# Reshaping a nanobody against a DUF4398 protein

The target is a DUF4398 domain-containing protein from Gammaproteobacteria, and the sequence shown may cover just one domain.

Target sequence: MSCRHVIAFTLLGGLVAGCASEPPTFADRVMAEGQSRVEIARQWEKGSDEASRGEERVKAGRRLLDEGRAELREGEKLIASGNVAVRNSREAYRSLSLASEATVTARDADRRNERLEQIAEEWREGESRIKRGRERVEAANERIEEGESRLRSGQQLIDRGRDLMRSAENRYQRNESQS

Starting nanobody: QVQLVESGGGLVQAGGSLRLSCAASGRPISRFDMGWFRQAQGKEREFVATITGRDDPTYYTNSVKGRFTISRDDATNTVYLQMNSLKPEDTAIYYCAARYYTTLNPYENIDYYTYWGQGTQVTVSS

Computed backbone of the complex, before any changes:
């Protein structure tokens, strides 16, 4: 960087000698304009890339939400059907208990015991269905939470990317009006 | 993965007041609708009150409306049941329960509450 000597005459008739920065040459201005346009284009491309990554993240979030909501419905169906099975088995047990006075032979006792075993198995199956349903509801809600998180973060990327692109477009238009 | 612990039960005279607390751990209560259920000796567990995880609408069984107030404090992860004008009929074990806010099932349907506390005894003497 060189310092050229500049001699300036003031309205008071004095000579002022000092080191002042040289004004840019035509070549300097052309170079600076090219560098500015490259910078603007680079900013726009960065914004476009961020917006594209945001769109991918939003899309992934939507898939997680759709899958999670479908799994939630299936888990809740299991809980409902399991509760019906448990209720029916409990009533069957109660009804069999009320009929115990009809047990008059060993064969009657054997049939009663076989029926009790069948009721117990149906009851256990209902309880198992409820447990599996609750596990599926838990998993579904974890997936929904991840989907919501991806939607939020993806939208933030989109917004930031679009702001960068808009800013670059405004900088370019400002430069064009100065030329 | 959510644990619920009730406290604040006890013996109180008719007309008195109690405040039940339910401390939650493991996950924020903002992810859940929080409810209170009660079970009197020899009876089925029944719905008492619910506060939903969004916008805080509250719901009550008819027999406690105007006397009980459910509230929550997200900062301490705690749900409360303020019970005023207590009657002997309110005697029961009171349970705190949580269900995911994502469900569309009715808030009084006990079957969709996934997490439960151990219960706290409330006894109202005449």
């Amino acid at each position: 960087m060189s310092c050229r000597h500049v001699i300036a005459f003031t309205l008071l008739g004095g000579l002022v000698a000092g080191c002042a920065s040289e004004p840019p040459t035509f070549a300097d201005r052309v170079m600076a304009e090219g560098q500015s346009r490259v910078e603007i284009a680079r900013q726009w491309e960065k914004g476009s890339d961020e917006a594209s990554r945001g769109e991918e993240r939003v899309k992934a979030g939507r898939r997680l939400l759709d899958e999670g909501r479908a799994e939630l419905r299936e888990g809740e169906k299991l809980i409902a059907s399991g509760n019906v099975a448990v209720r029916n088995s409990r009533e069957a047990y109660r009804s069999l208990s009320l009929a115990s006075e009809a047990t008059v032979t060993a064969r009657d006792a054997d049939r009663r015991n076989e029926r009790l075993e069948q009721i117990a198995e149906e009851w256990r199956e209902g309880e198992s269905r409820i447990k599996r349903g609750r596990e599926r509801v838990e998993a579904a809600n974890e997936r929904i939470e991840e989907g919501e998180s991806r939607l939020r973060s993806g939208q933030q990327l989109i917004d930031r990317g679009r702001d960068l692109m808009r800013s670059a477009e405004n900088r370019y238009q400002r430069n064009e009006s100065q030329s | 993965q959510v644990q619920l612990v009730e406290s604040g039960g006890g013996l109180v005279q008719a007309g008195g007041s109690l405040r039940l607390s339910c401390a939650a751990s493991g996950r924020p209560i903002s992810r859940f609708d929080m409810g209170w259920f009660r079970q009197a000796q020899g009876k089925e567990r029944e719905f008492v009150a619910t506060i939903t995880g969004r916008d805080d609408p509250t719901y009550y069984t008819n027999s406690v409306k105007g006397r009980f107030t459910i509230s929550r404090d997200d900062a301490t992860n705690t749900v409360y049941l303020q019970m005023n004008s207590l009657k002997p009929e309110d005697t029961a074990i009171y349970y705190c329960a949580a269900r995911y806010y994502t469900t569309l099932n009715p808030y009084e349907n006990i079957d969709y509450y996934t997490y439960w506390g151990q219960g706290t005894q409330v006894t109202v003497s005449s």

The site is a helical surface rich in glutamate. From the nanobody's first binding loop, CDR1, R27 forms a salt bridge with target E145, while R31 pairs with target E145 and E148. In its third loop, CDR3, Y100 lies against target V137, E138 and N141, and later residues reach across to target E76 and N83.

All structures and binding outcomes here come from computation, and none has been measured. Numbering runs sequentially along each chain and follows no antibody scheme. Substitutions are always in the binder, and each variant is compared with the parent sequence, the best design up to that point.

## Variant 1

With R31→K, N105→D and D111→A, the binder is predicted to grip the target better. A111 stays against target N83 and adds a backbone hydrogen bond to target R134. However, position 31 loses its salt bridges, position 105 lets go of target E76, and neighboring hydrogen bonds rearrange. These mixed changes do not single out a cause. All three substitutions enter the parent sequence.

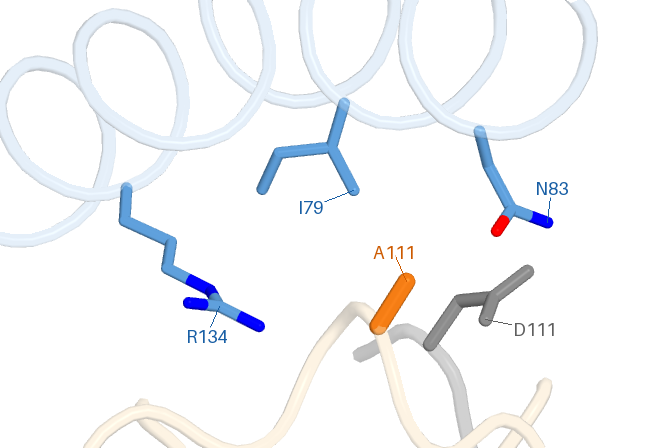
D111→A near target I79, N83 and R134, with the old side chain gray, the new one orange and target residues blue. The close-ups each come from a single predicted structure, whose polar contacts are dashed; only those that persist from model to model count as bonds in the text.

## Variant 2

Swap in Y101→R, T103→S and A111→D, and the binder ends up far weaker in the prediction. The parent's T103 hydrogen-bonds to target E76 and rests against target L72. Serine keeps the hydroxyl but lacks the methyl group, which may cost packing. The variant has no reliable modelled placement, so its new contacts are unknown.

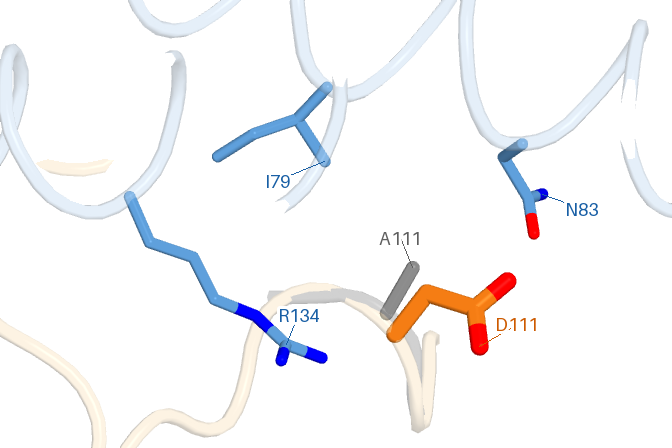
A111→D, overlaid on the parent's pose, near target I79, N83 and R134.

## Variant 3

Introduced into the parent sequence, Y100→V produces a large loss in predicted binding. Tyrosine spreads its ring over target V137, E138 and N141. Short, branched valine probably cannot cover that patch, and no convincing complex emerges.

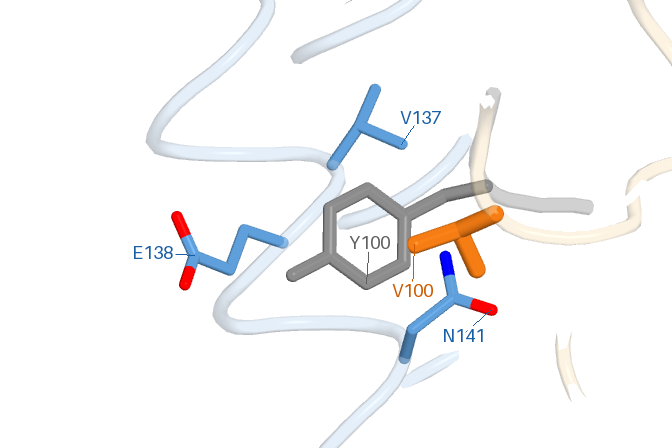
Y100→V, overlaid on the parent's pose, near target V137, E138 and N141.

## Variant 4

The computed effect of R27→V is sharply reduced target engagement. Valine cannot replace arginine's salt bridge to target E145, and the binder's placement becomes uncertain. A long, positive side chain seems valuable beside this acidic surface.

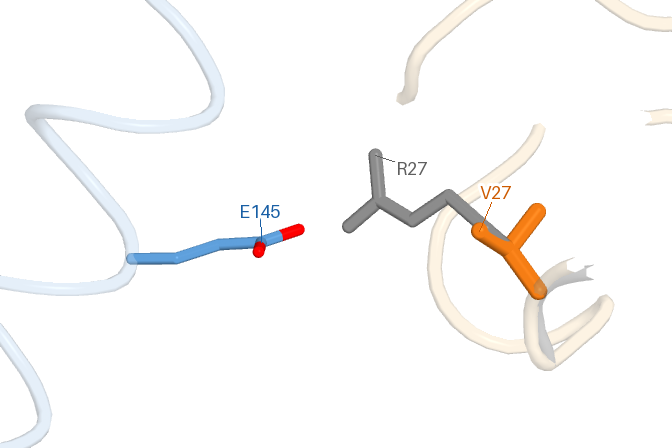
R27→V, overlaid on the parent's pose, near target E145.

## Variant 5

With Y100→N, Y101→A and Y113→D, the binder is expected to grip far worse. CDR3 gives up three aromatic rings and finds no clear seat. Losing the packing of Y100 could be enough, as variant 3 suggests, whereas Y113 only grazes target R134 in the parent.

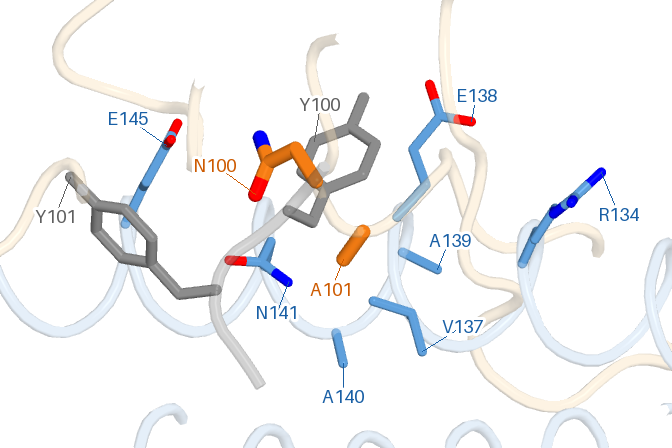
Y100→N and Y101→A, overlaid on the parent's pose, near target V137, E138 and N141.

## Variant 6

Swap in Y101→S, and the modelled binder is much weaker. Y101 hydrogen-bonds to target N141 through its backbone, which serine also has, so that contact does not explain why the complex becomes uncertain. The ring may help shape the loop.

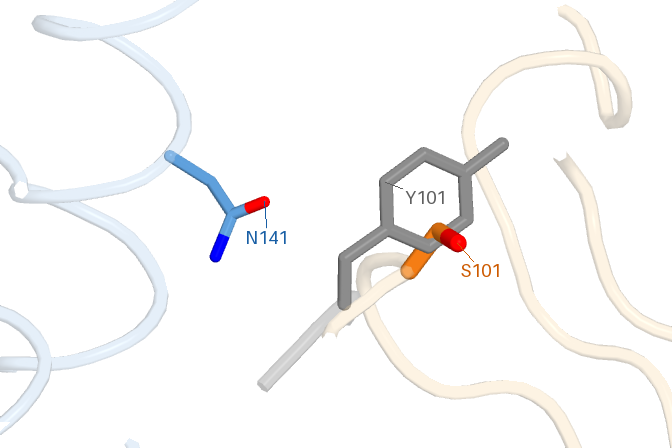
Y101→S, overlaid on the parent's pose, near target N141.

## Variant 7

Together, K31→R, T102→Y and T114→I produce a large predicted loss in binding. In the parent, T102 rests on target E76, while K31 and T114 only brush target E145 and R134, respectively. The larger side chains may fit poorly in combination, but there is no trustworthy structure to show where.

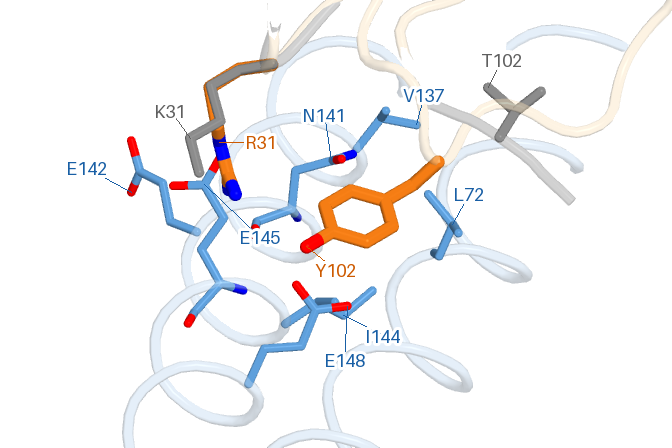
T102→Y and K31→R, overlaid on the parent's pose, near target N141, I144, E145 and E148.

## Variant 8

T114→Y greatly reduces predicted engagement. Threonine makes only glancing contact with target R134, yet tyrosine leaves the binder without a dependable placement. A lightly engaged position may still lack room for a ring.

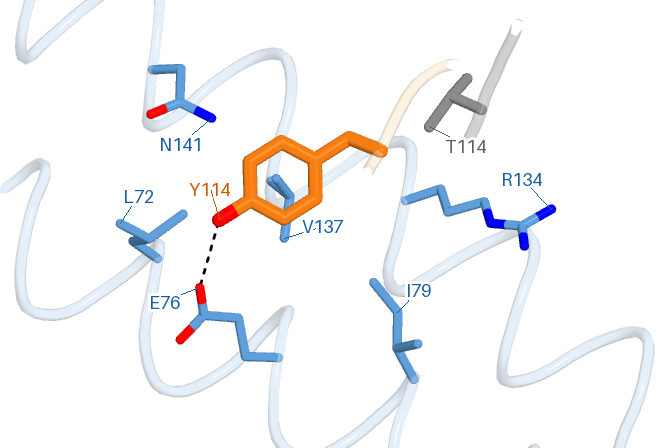
T114→Y, shown with target residues including I79, R134 and V137.

## Variant 9

With T102→Q, T103→S and A111→D, the computed grip is far worse. Both parent threonines contact target E76, so replacing them together may unsettle this stretch of CDR3. The new contacts cannot be read reliably, and the effect of D111 cannot be separated out.

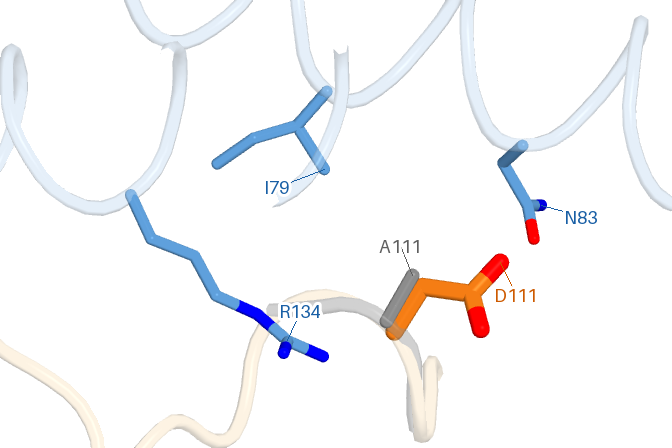
A111→D, overlaid on the parent's pose, near target I79, N83 and R134.

## Variant 10

Swap in I110→W, A111→S and Y113→D, and the binder is predicted to be much weaker. All three parent residues lie by target R134, where A111 makes its backbone hydrogen bond. Altered bulk and charge could displace that backbone, although the modelled complex is too uncertain to confirm it.

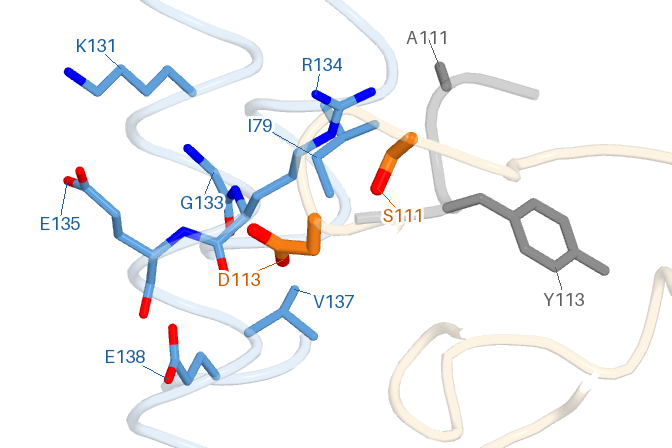
A111→S and Y113→D, overlaid on the parent's pose, near target I79, R134 and E138.

## Variant 11

Introduced into the parent sequence, Y100→W produces a gain in predicted binding. Tryptophan covers the same target residues, V137, E138 and N141, and the binder's Y101 now also leans on target L72. The broader ring system probably fills the patch better, which fits the loss seen with valine. W100 is carried forward.

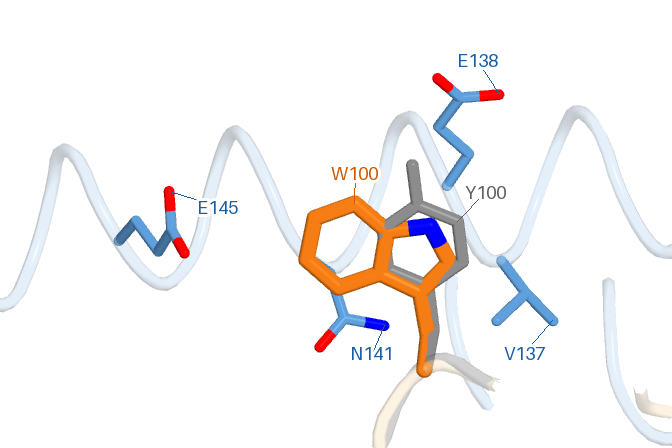
Y100→W near target V137, E138, N141 and E145.

## Variant 12

The modelled effect of L104→H, A111→L and T114→W is a steep drop in engagement. A111 now nestles against target N83 and I130, where leucine may crowd it, and a ring at 114 recalls variant 8. With no settled placement, neither explanation is established.

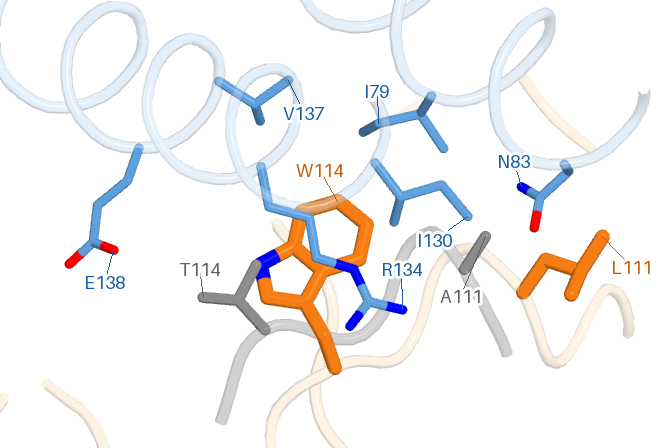
A111→L and T114→W near target N83, I130, R134 and E138.

## Variant 13

With W100→Y, T102→Q and A111→D, the binder is expected to grip far worse. Restoring tyrosine undoes the previous gain, but Y100 supports a defined complex in earlier designs and this variant has none. The changes facing target E76 and N83 therefore probably contribute.

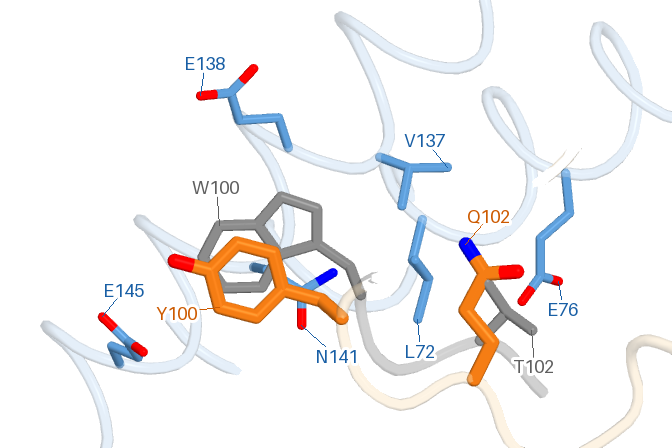
W100→Y and T102→Q, overlaid on the parent's pose, near target E76, V137, E138 and N141.

## Variant 14

Swap in A111→L, Y112→F and T114→D, and predicted binding ends up far weaker. Y112, which sits against target I79, loses its hydroxyl, position 111 grows, and position 114 brings negative charge near target E138. Any of these could account for the lack of a credible complex.

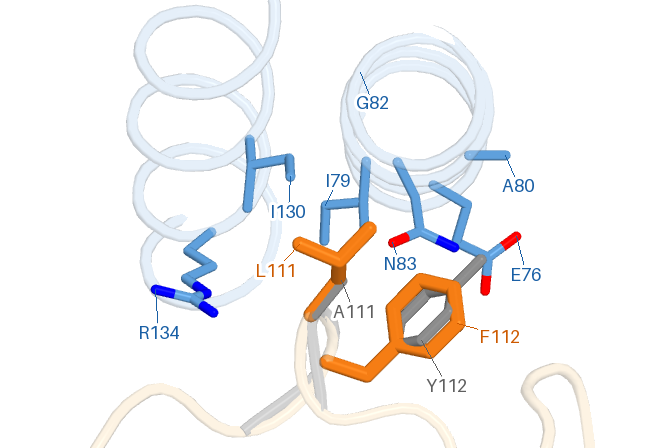
A111→L and Y112→F, overlaid on the parent's pose, near target E76, I79, N83 and I130.

## Variant 15

Introducing Y101→V, T103→D and Y112→G produces a large computed loss in binding. The rings that meet target L72 and I79 disappear, and aspartate may repel target E76 where threonine donates a hydrogen bond. The resulting geometry is unresolved.

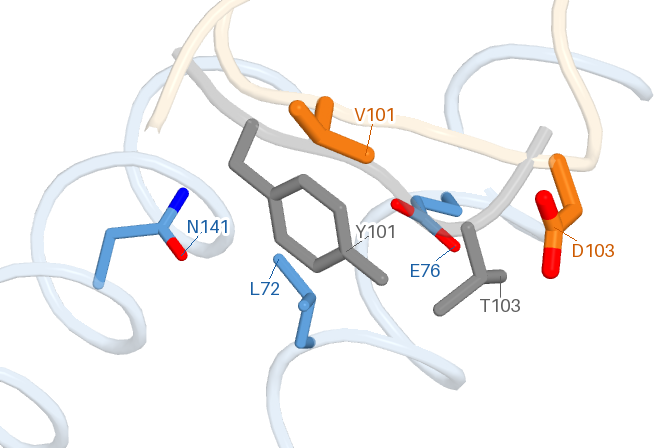
T103→D and Y101→V with target L72, E76 and N141.

## Variant 16

D105→A leaves predicted engagement comparable to that of the parent sequence. Neither residue holds a lasting target contact, which plausibly explains the tolerance, although the binder's Y101 loses its backbone hydrogen bond to target N141. The parent keeps D105.

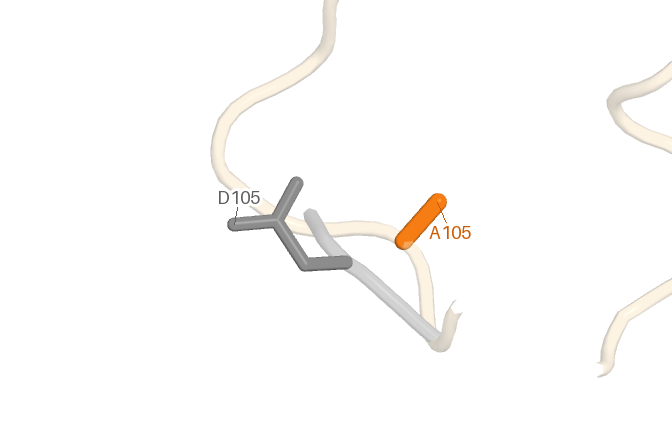
D105→A, with no target residue close enough to draw.

## Variant 17

With W100→L, T103→S and Y115→F, the modelled grip is far worse. Leucine lacks the flat face that covers target V137, serine offers less packing against target E76, and phenylalanine lacks the hydroxyl to hydrogen-bond with target E138. No firm placement emerges, and each loss may contribute.

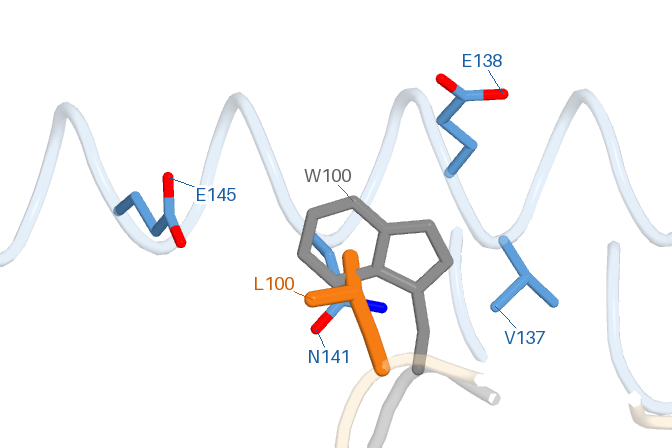
W100→L, overlaid on the parent's pose, near target V137, E138, N141 and E145.

## Variant 18

Swap in T102→Y, D105→A and A111→D, and the binder ends up stronger in the prediction. Position 102 leaves target E76 to lie along target N141, I144 and E145, with a backbone hydrogen bond to N141. D111 stays against target N83 and trades contacts with target I130 and R134 for a salt bridge to target R87. A105 only skims target E76.

Elsewhere, the binder's L104 gains contacts with target R73 and E76, its R27 switches from target E145 to E138, and its framework E44 loses a salt bridge to target R90. Both T102→Y and A111→D appear in earlier losses, so their value probably depends on the surrounding sequence. All three substitutions are kept, and none can be credited alone.

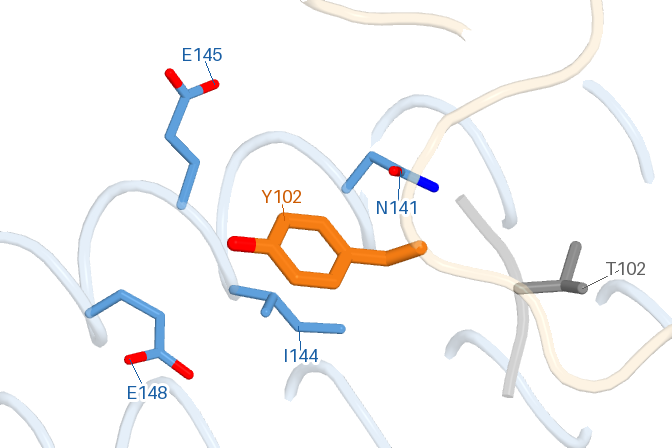
T102→Y near target N141, I144, E145 and E148, with the parent overlaid on the new pose.

## What this target wants

Variant 18 is the best design overall and is predicted to bind far better than the start. Its net substitutions are R31→K, Y100→W, T102→Y and N105→A, with position 111 back at its original aspartate.

Final sequence: QVQLVESGGGLVQAGGSLRLSCAASGRPISKFDMGWFRQAQGKEREFVATITGRDDPTYYTNSVKGRFTISRDDATNTVYLQMNSLKPEDTAIYYCAARWYYTLAPYENIDYYTYWGQGTQVTVSS

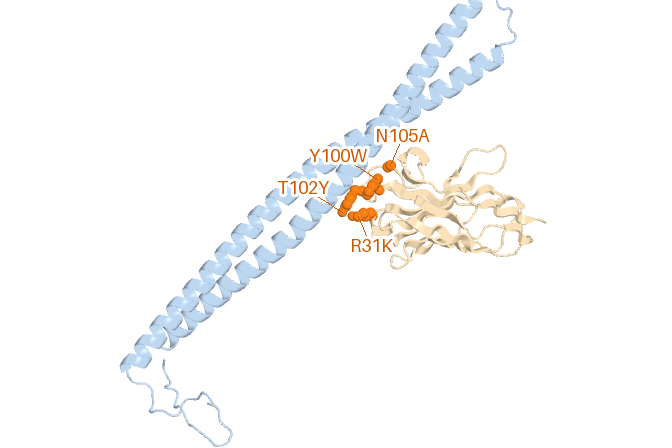
The final complex, with the target pale blue, the binder pale orange and side chains that differ from the start as orange spheres.

The predictions favor positive side chains in CDR1 facing the target's glutamates. In the confidently modelled final interface, R27 pairs with target E138 and E142, and K31 with target E145.

In CDR3, they favor a broad aromatic at 100 over target V137, E138 and N141, with tyrosine retained at 101. The preferred combination also places Y102 along target I144, the hydroxyl of T103 at target E76, D111 opposite target R87, and Y112 against target E76 and I79. Position 105 accepts either aspartate or alanine.

The clearest things to avoid are valine at 27 or 100, serine at 101 and a bulky ring at 114. Replacing T103 or Y112 also accompanies large predicted losses, but only alongside other substitutions, so that warning is less certain.